# A nanobody against fructose-6-phosphate aldolase

The target, fructose-6-phosphate aldolase from Aerococcaceae: MKLVLDTANLDKIKDYVAYLPVEGVTTNPSILKKAGKIDVVERLNAIQEVIGADKDLHVQVVAKDYQGIVKDAHDILEAVNDRVCVKIPVNKEGLQAIKTLKAEGVRITATGIYSKIQALLAAELGADFLAPYVNRMLNLDTDPYEVISSVSYQLARTNSATEILAASFKNINQVTSALEAGAQYVTVGDDVVDKFVDNANIQKAVTDFSADWTAIHERDSFV

The starting nanobody: QVQLVESGGGSVQAGGSLRLSCAASGNTSSIFEMGWFRQGPGKEREGVASIVTWNNFAYYTDSVKGRFTISQDNAKNTIYLQMNSLKPEDTAMYFCAGQDDETDVLKDPSAADYWGRGTQVTVSS

Backbone model:
């Protein structure tokens, strides 16, 4: 599995990279809504520095029409760095932009995927990552795990270099189920990441063991 | 801040049509989804229809499928609800709503980050 963080919170990202195998960070307009354009660029550069130059930073366009999407992509690459994965929602305007930008060698994350046909079209245009929205599909009475497994099979059958970066999670079971279905990457919000190893029963056991040790040996360390 | 302003409500006889509008203003670039809720006399507020702003993907509650159509004009930051074949049970205060969250569909009132003041729709038998 490859873990990506779906947040722009620097303090959280610094904390996670200290103990989790972080492969990158994804952002979106909602995550970045409070920052001005200059603050957004500074934040993105700071995130890239924290995760390391070899880790993927995925930045979503905000324009909705073809020409605006292409301009946003170029502005992002110029302002941040040329290895950024540009996130583009899969619709008519987005597919046209992906086609243009892949011809220029831009790294692309095709996002907002709710269906097999969206994923397969984006992969055929050369998108580097596909981001199916797991919880959104569940809320729309669509089986996201069947979508991921079907797309994963087609990518393997066609020898595609495209990888699945599953997104939109509300709980750990959705994360593990997406991985089991065939996603190579998961991008996870800090509300779900915080629950990966934070179990009240484990915390109580650790506290009880520490209290027992201190009661006997009158110190908090082994030696 | 985001402000949502509804218009187009009114009274109509059963079988008639109305078109609601909701214009968004302020810092709207973060809005991922917009939609309509309604509250009938003595009832809880319920989701009616919603639309994802960047791809037109729509949700409809079962009781309005085939009769109501949600649409948007992104240049105007406006969504519309075309209500056809109206029934007396469609009588309610209709509220525009918006959310920033990309994870949940805008169908439960708790998912909404922004609310309009509402517009009354009355369908007489």

The site includes a helix carrying the target's S30 and K33, a patch around P89, G112 and Y114, a helical stretch from N135 to L140, and the S168–K170 loop near D6. Numbering is sequential along each chain, without an antibody scheme. Substitutions are always in the binder, and the residues they touch are the target's. All structures and outcomes here are computed, not measured.

## CDR2 and CDR3 around the target's R136

The first design is V52→E + F57→V + T103→V. In CDR2, V52 grazes Y114 and R136, and F57 rests on Y114; in CDR3, T103 lies against N135, S168 and K170. Predicted binding improves greatly, and all three are kept. E52 forms a salt bridge with R136 and a hydrogen bond to Y114, V57 meets L140, and V103 contacts S168 and F169. Pairing the arginine plausibly helps, though no substitution is isolated.

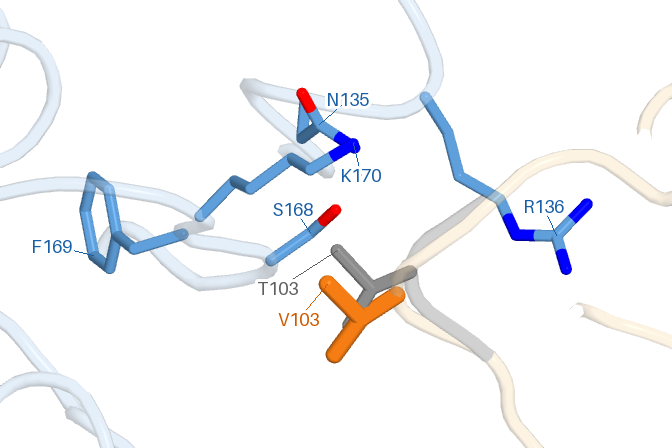
T103→V near the target's N135, R136 and S168–K170, with the old side chain gray, the new one orange and target residues blue. The close-ups each come from a single predicted structure, whose polar contacts are dashed; some don't hold up in repeat predictions, and the text doesn't count them.

Next comes Y59→I + Q99→E + D101→W. Y59 lies on L140, while Q99 and the D101 backbone hydrogen-bond to R136. Against the best design so far, expected affinity falls sharply. No reliable binding arrangement emerges, so there are no contacts to explain why.

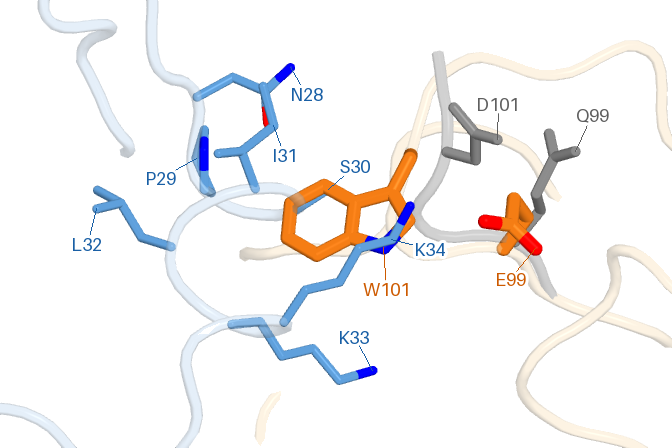
D101→W + Q99→E, overlaid on the earlier design's pose beside target residues N28–K34.

N55→V replaces a CDR2 residue that only brushes Y114. With it, the modelled complex strengthens, and the valine stays. It settles against P89 and Y114, whose rings probably suit a compact nonpolar neighbor better than an amide.

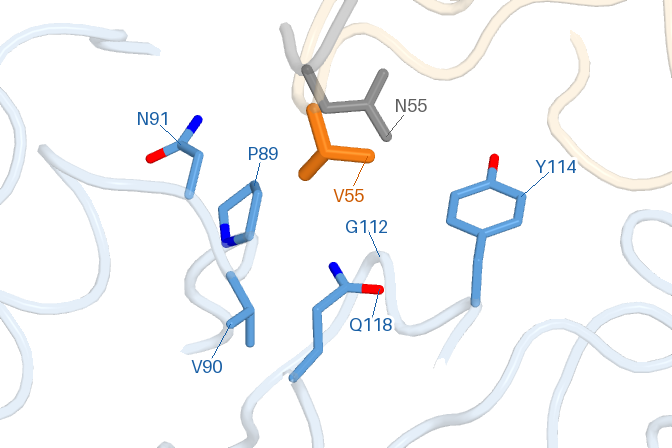
N55→V near the target's P89, G112 and Y114.

## CDR1 and the neighboring loops

In S30→N + E102→D + V103→F, the original CDR1 serine hydrogen-bonds to K33, E102 sits near the like-charged D6, and V103 contacts N135, S168 and K170. The predicted verdict on binding is much worse. The nanobody has no dependable placement, leaving the cause unresolved.

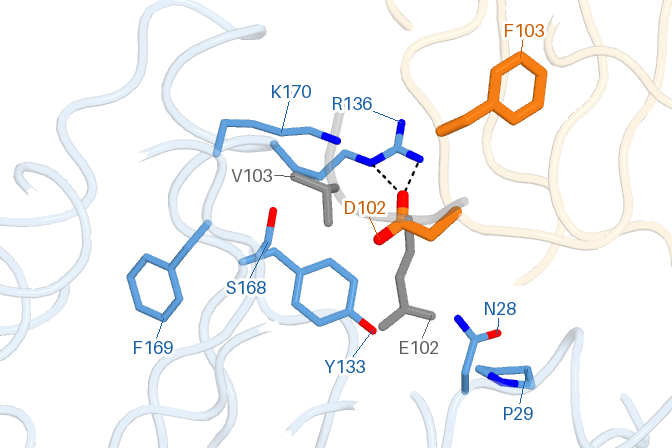
E102→D + V103→F near the target's Y133, R136 and S168–K170.

N27→D + S29→A + S30→R alters CDR1, where the N27 backbone and S30 hydrogen-bond to K33 and S29 skims P29. Relative to the best design so far, computed affinity drops. D27 gains a salt bridge with K33 and A29 makes little contact, but R30 puts a positive charge beside that same lysine. Repulsion may outweigh the new pairing.

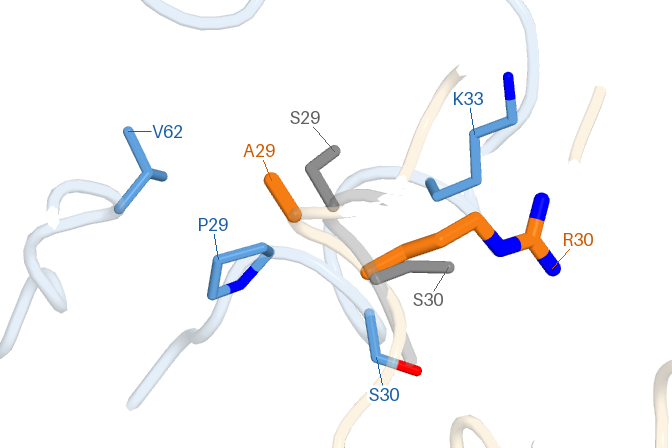
S30→R + S29→A near the target's P29, S30, K33 and V62.

S30→D + F32→K + W54→F changes the serine and two aromatics: F32 lies on Y133 and R136, and CDR2's W54 spans P29, V62, K64 and P89. The modelled complex weakens greatly. D30 hardly reaches K33, K32 meets P29 instead of the old partners, and F54 loses P29 and V62. Reduced aromatic coverage is one likely contributor.

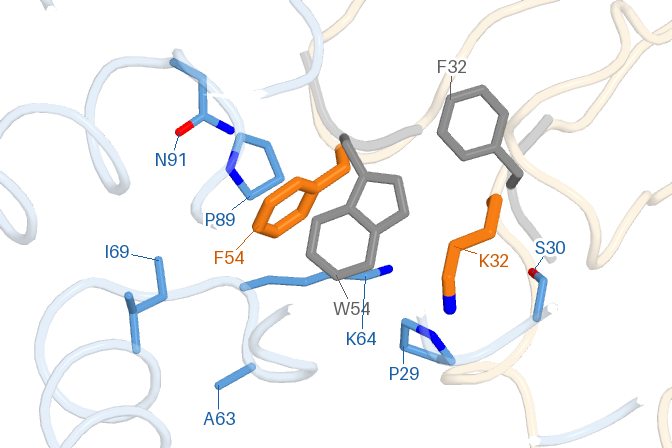
W54→F + F32→K near the target's P29, K64, P89 and N91.

In V55→F + D100→E + V105→I, the outgoing V55 contacts P89 and Y114, D100 grazes the target's S30, and V105 rests on R136, N139 and L140. Binding is predicted to be far worse. F55 adds G112 and E100 pairs with K33, but I105 has no stable contact and the binder's V103 loses its backbone bond to N135. The larger side chains may unseat CDR3.

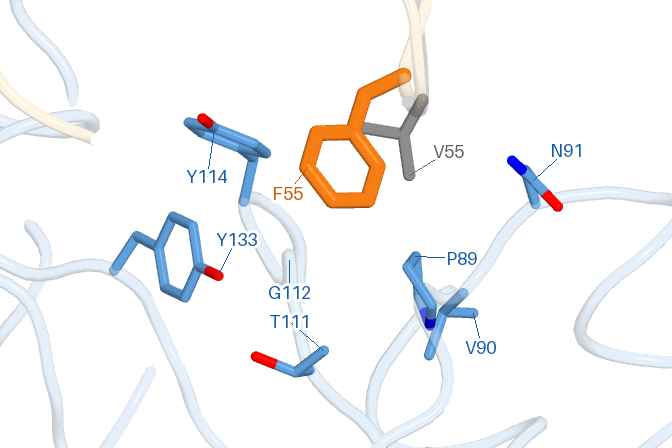
V55→F near the target's P89, G112 and Y114.

## The CDR3 tip and its surroundings

E33→D + T53→L + V103→Y replaces a CDR1 salt bridge partner of R136, a CDR2 hydrogen bond partner of K64, and the valine beside S168 and K170. Expected affinity rises, and this becomes the best design so far. D33 keeps the salt bridge, while L53 only brushes K64. Y103 retains backbone bonds to N135 and S168 and adds a hydrogen bond to D6. Its longer reach may help, though the three changes share the credit.

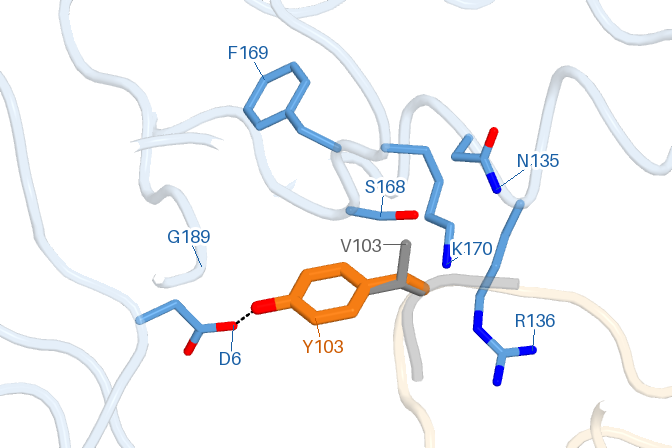
V103→Y near the target's D6, N135, S168 and K170.

Y103→G removes the side chain that reaches D6 and lies on S168 and K170. As a result, the modelled complex weakens. Both backbone bonds survive, but the packing disappears, as does the salt bridge from the binder's D104 to K170. The side chain apparently contributes more than the backbone alone can supply.

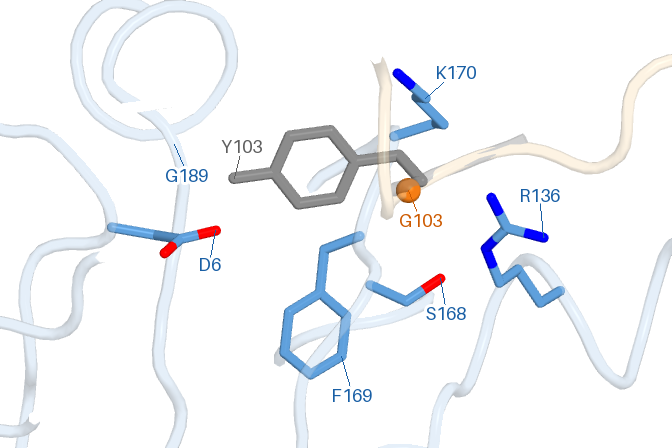
Y103→G near the target's D6, S168 and K170.

Y103→F removes only the hydroxyl, the tyrosine's link to D6. Predicted binding holds about steady, and tyrosine is retained. F103 nestles against D6, Y133, A167 and S168, while the binder's E102 gains a salt bridge with K87. The D6 hydrogen bond seems replaceable when a ring fills the space.

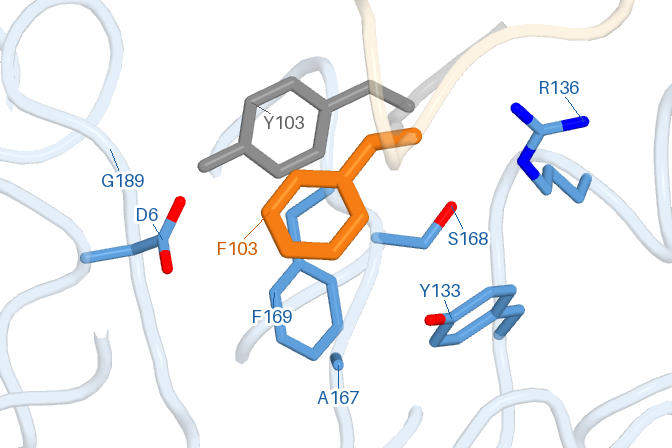
Y103→F near the target's D6, Y133, A167 and S168.

V55→L lengthens the CDR2 residue now resting on P89, V90, G112 and Y114. Compared with the best design so far, computed affinity declines. Leucine trades P89 for N91, and the binder's W54 loses P29. The patch probably fits a short branched side chain better than a longer one.

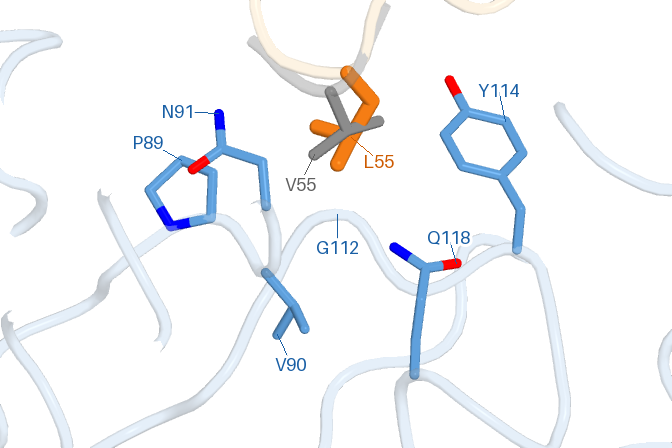
V55→L near the target's P89, N91, G112 and Y114.

In E52→L + Y103→V + D104→T, the original E52 now only grazes Y114 and R136, Y103 reaches D6, and D104 bonds to N135 and pairs with K170. The modelled complex weakens. L52 contacts Y114, but V103 cannot reach D6 and T104 keeps only a backbone bond to R136. Losing the ring and the acid together likely costs more than leucine adds.

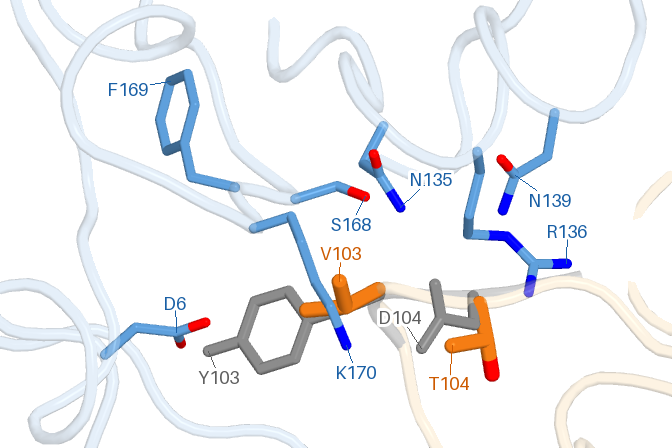
Y103→V + D104→T near the target's D6, N135, R136 and K170.

D33→E + Y103→D + D104→G changes the residues that engage R136, D6 and K170, respectively. The predicted verdict on binding is worse. E33 preserves its salt bridge, but D103 brings negative charge close to D6, and G104 loses N135 and K170. Repulsion and the missing side chain may both matter, even though the binder's D101 picks up K170.

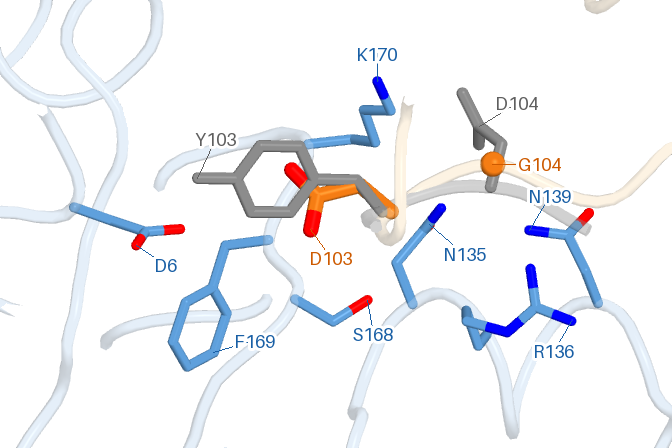
Y103→D + D104→G near the target's D6, N135, R136 and K170.

## Contacts across the three loops

S30→G removes the CDR1 side chain that touches the target's S30 and hydrogen-bonds to K33. Expected affinity stays near that of the best design so far, which keeps its serine. Glycine makes only glancing contacts, but the backbone of the binder's N27 bonds to K33, perhaps compensating.

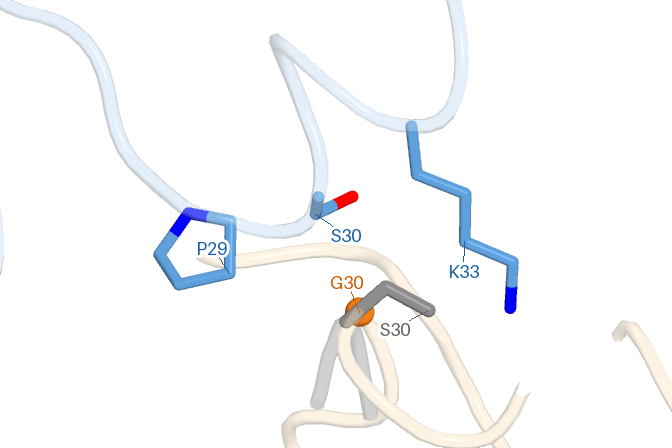
S30→G near the target's P29, S30 and K33.

Y103→H puts a smaller ring in place of the one contacting D6, S168 and K170. The modelled complex is about as strong as before, so tyrosine again stays. Histidine keeps the D6 hydrogen bond, the S168 contact and both backbone bonds. Together with phenylalanine, it suggests that having a ring matters more than which ring.

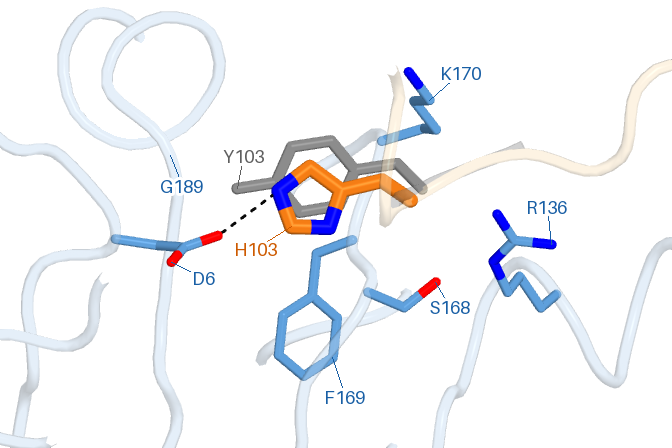
Y103→H near the target's D6, S168 and K170.

W54→R + V55→F + Y103→G replaces the tryptophan spanning P29, V62, K64 and P89, the valine between P89 and Y114, and the tyrosine beside D6. Predicted binding worsens greatly. R54 keeps only P89, F55 spreads onto N91, and G103 holds on by its backbone alone. Glycine is already unfavorable by itself, and losing the tryptophan's broad surface probably compounds it.

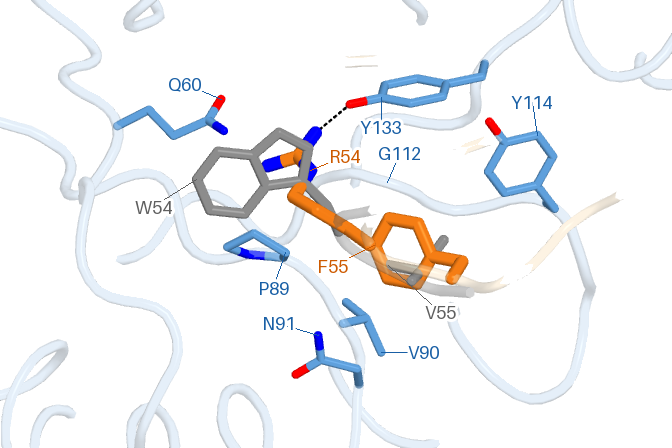
V55→F + W54→R near the target's P89, N91, G112 and Y114.

## What the target wants

The best design overall carries E33→D + V52→E + T53→L + N55→V + F57→V + T103→Y and is predicted to bind far better than the starting nanobody.

Its sequence: QVQLVESGGGSVQAGGSLRLSCAASGNTSSIFDMGWFRQGPGKEREGVASIELWVNVAYYTDSVKGRFTISQDNAKNTIYLQMNSLKPEDTAMYFCAGQDDEYDVLKDPSAADYWGRGTQVTVSS

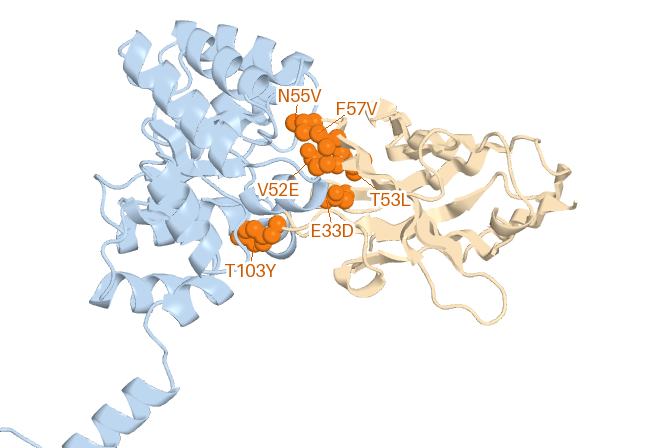
The final complex, with the target pale blue, the binder pale orange and side chains that differ from the start as orange spheres.

The clearest preferences in the predictions are at binder positions 55 and 103. At 55 they favor valine, compact and nonpolar, between the target's P89 and Y114, over asparagine or leucine. At 103 they favor a ring beside D6 and S168: tyrosine, phenylalanine and histidine perform similarly, while glycine falls short. Position 30 tolerates serine or glycine.

Other preferences rest on combined substitutions and are less certain. The predictions favor keeping the binder's W54 across P29, V62, K64 and P89, an acid at 33 for R136, D104 for N135 and K170, and V105 against N139 and L140. They disfavor designs with extra bulk at 55, positive charge at 30 beside the target's K33, or an acid at 103 facing D6.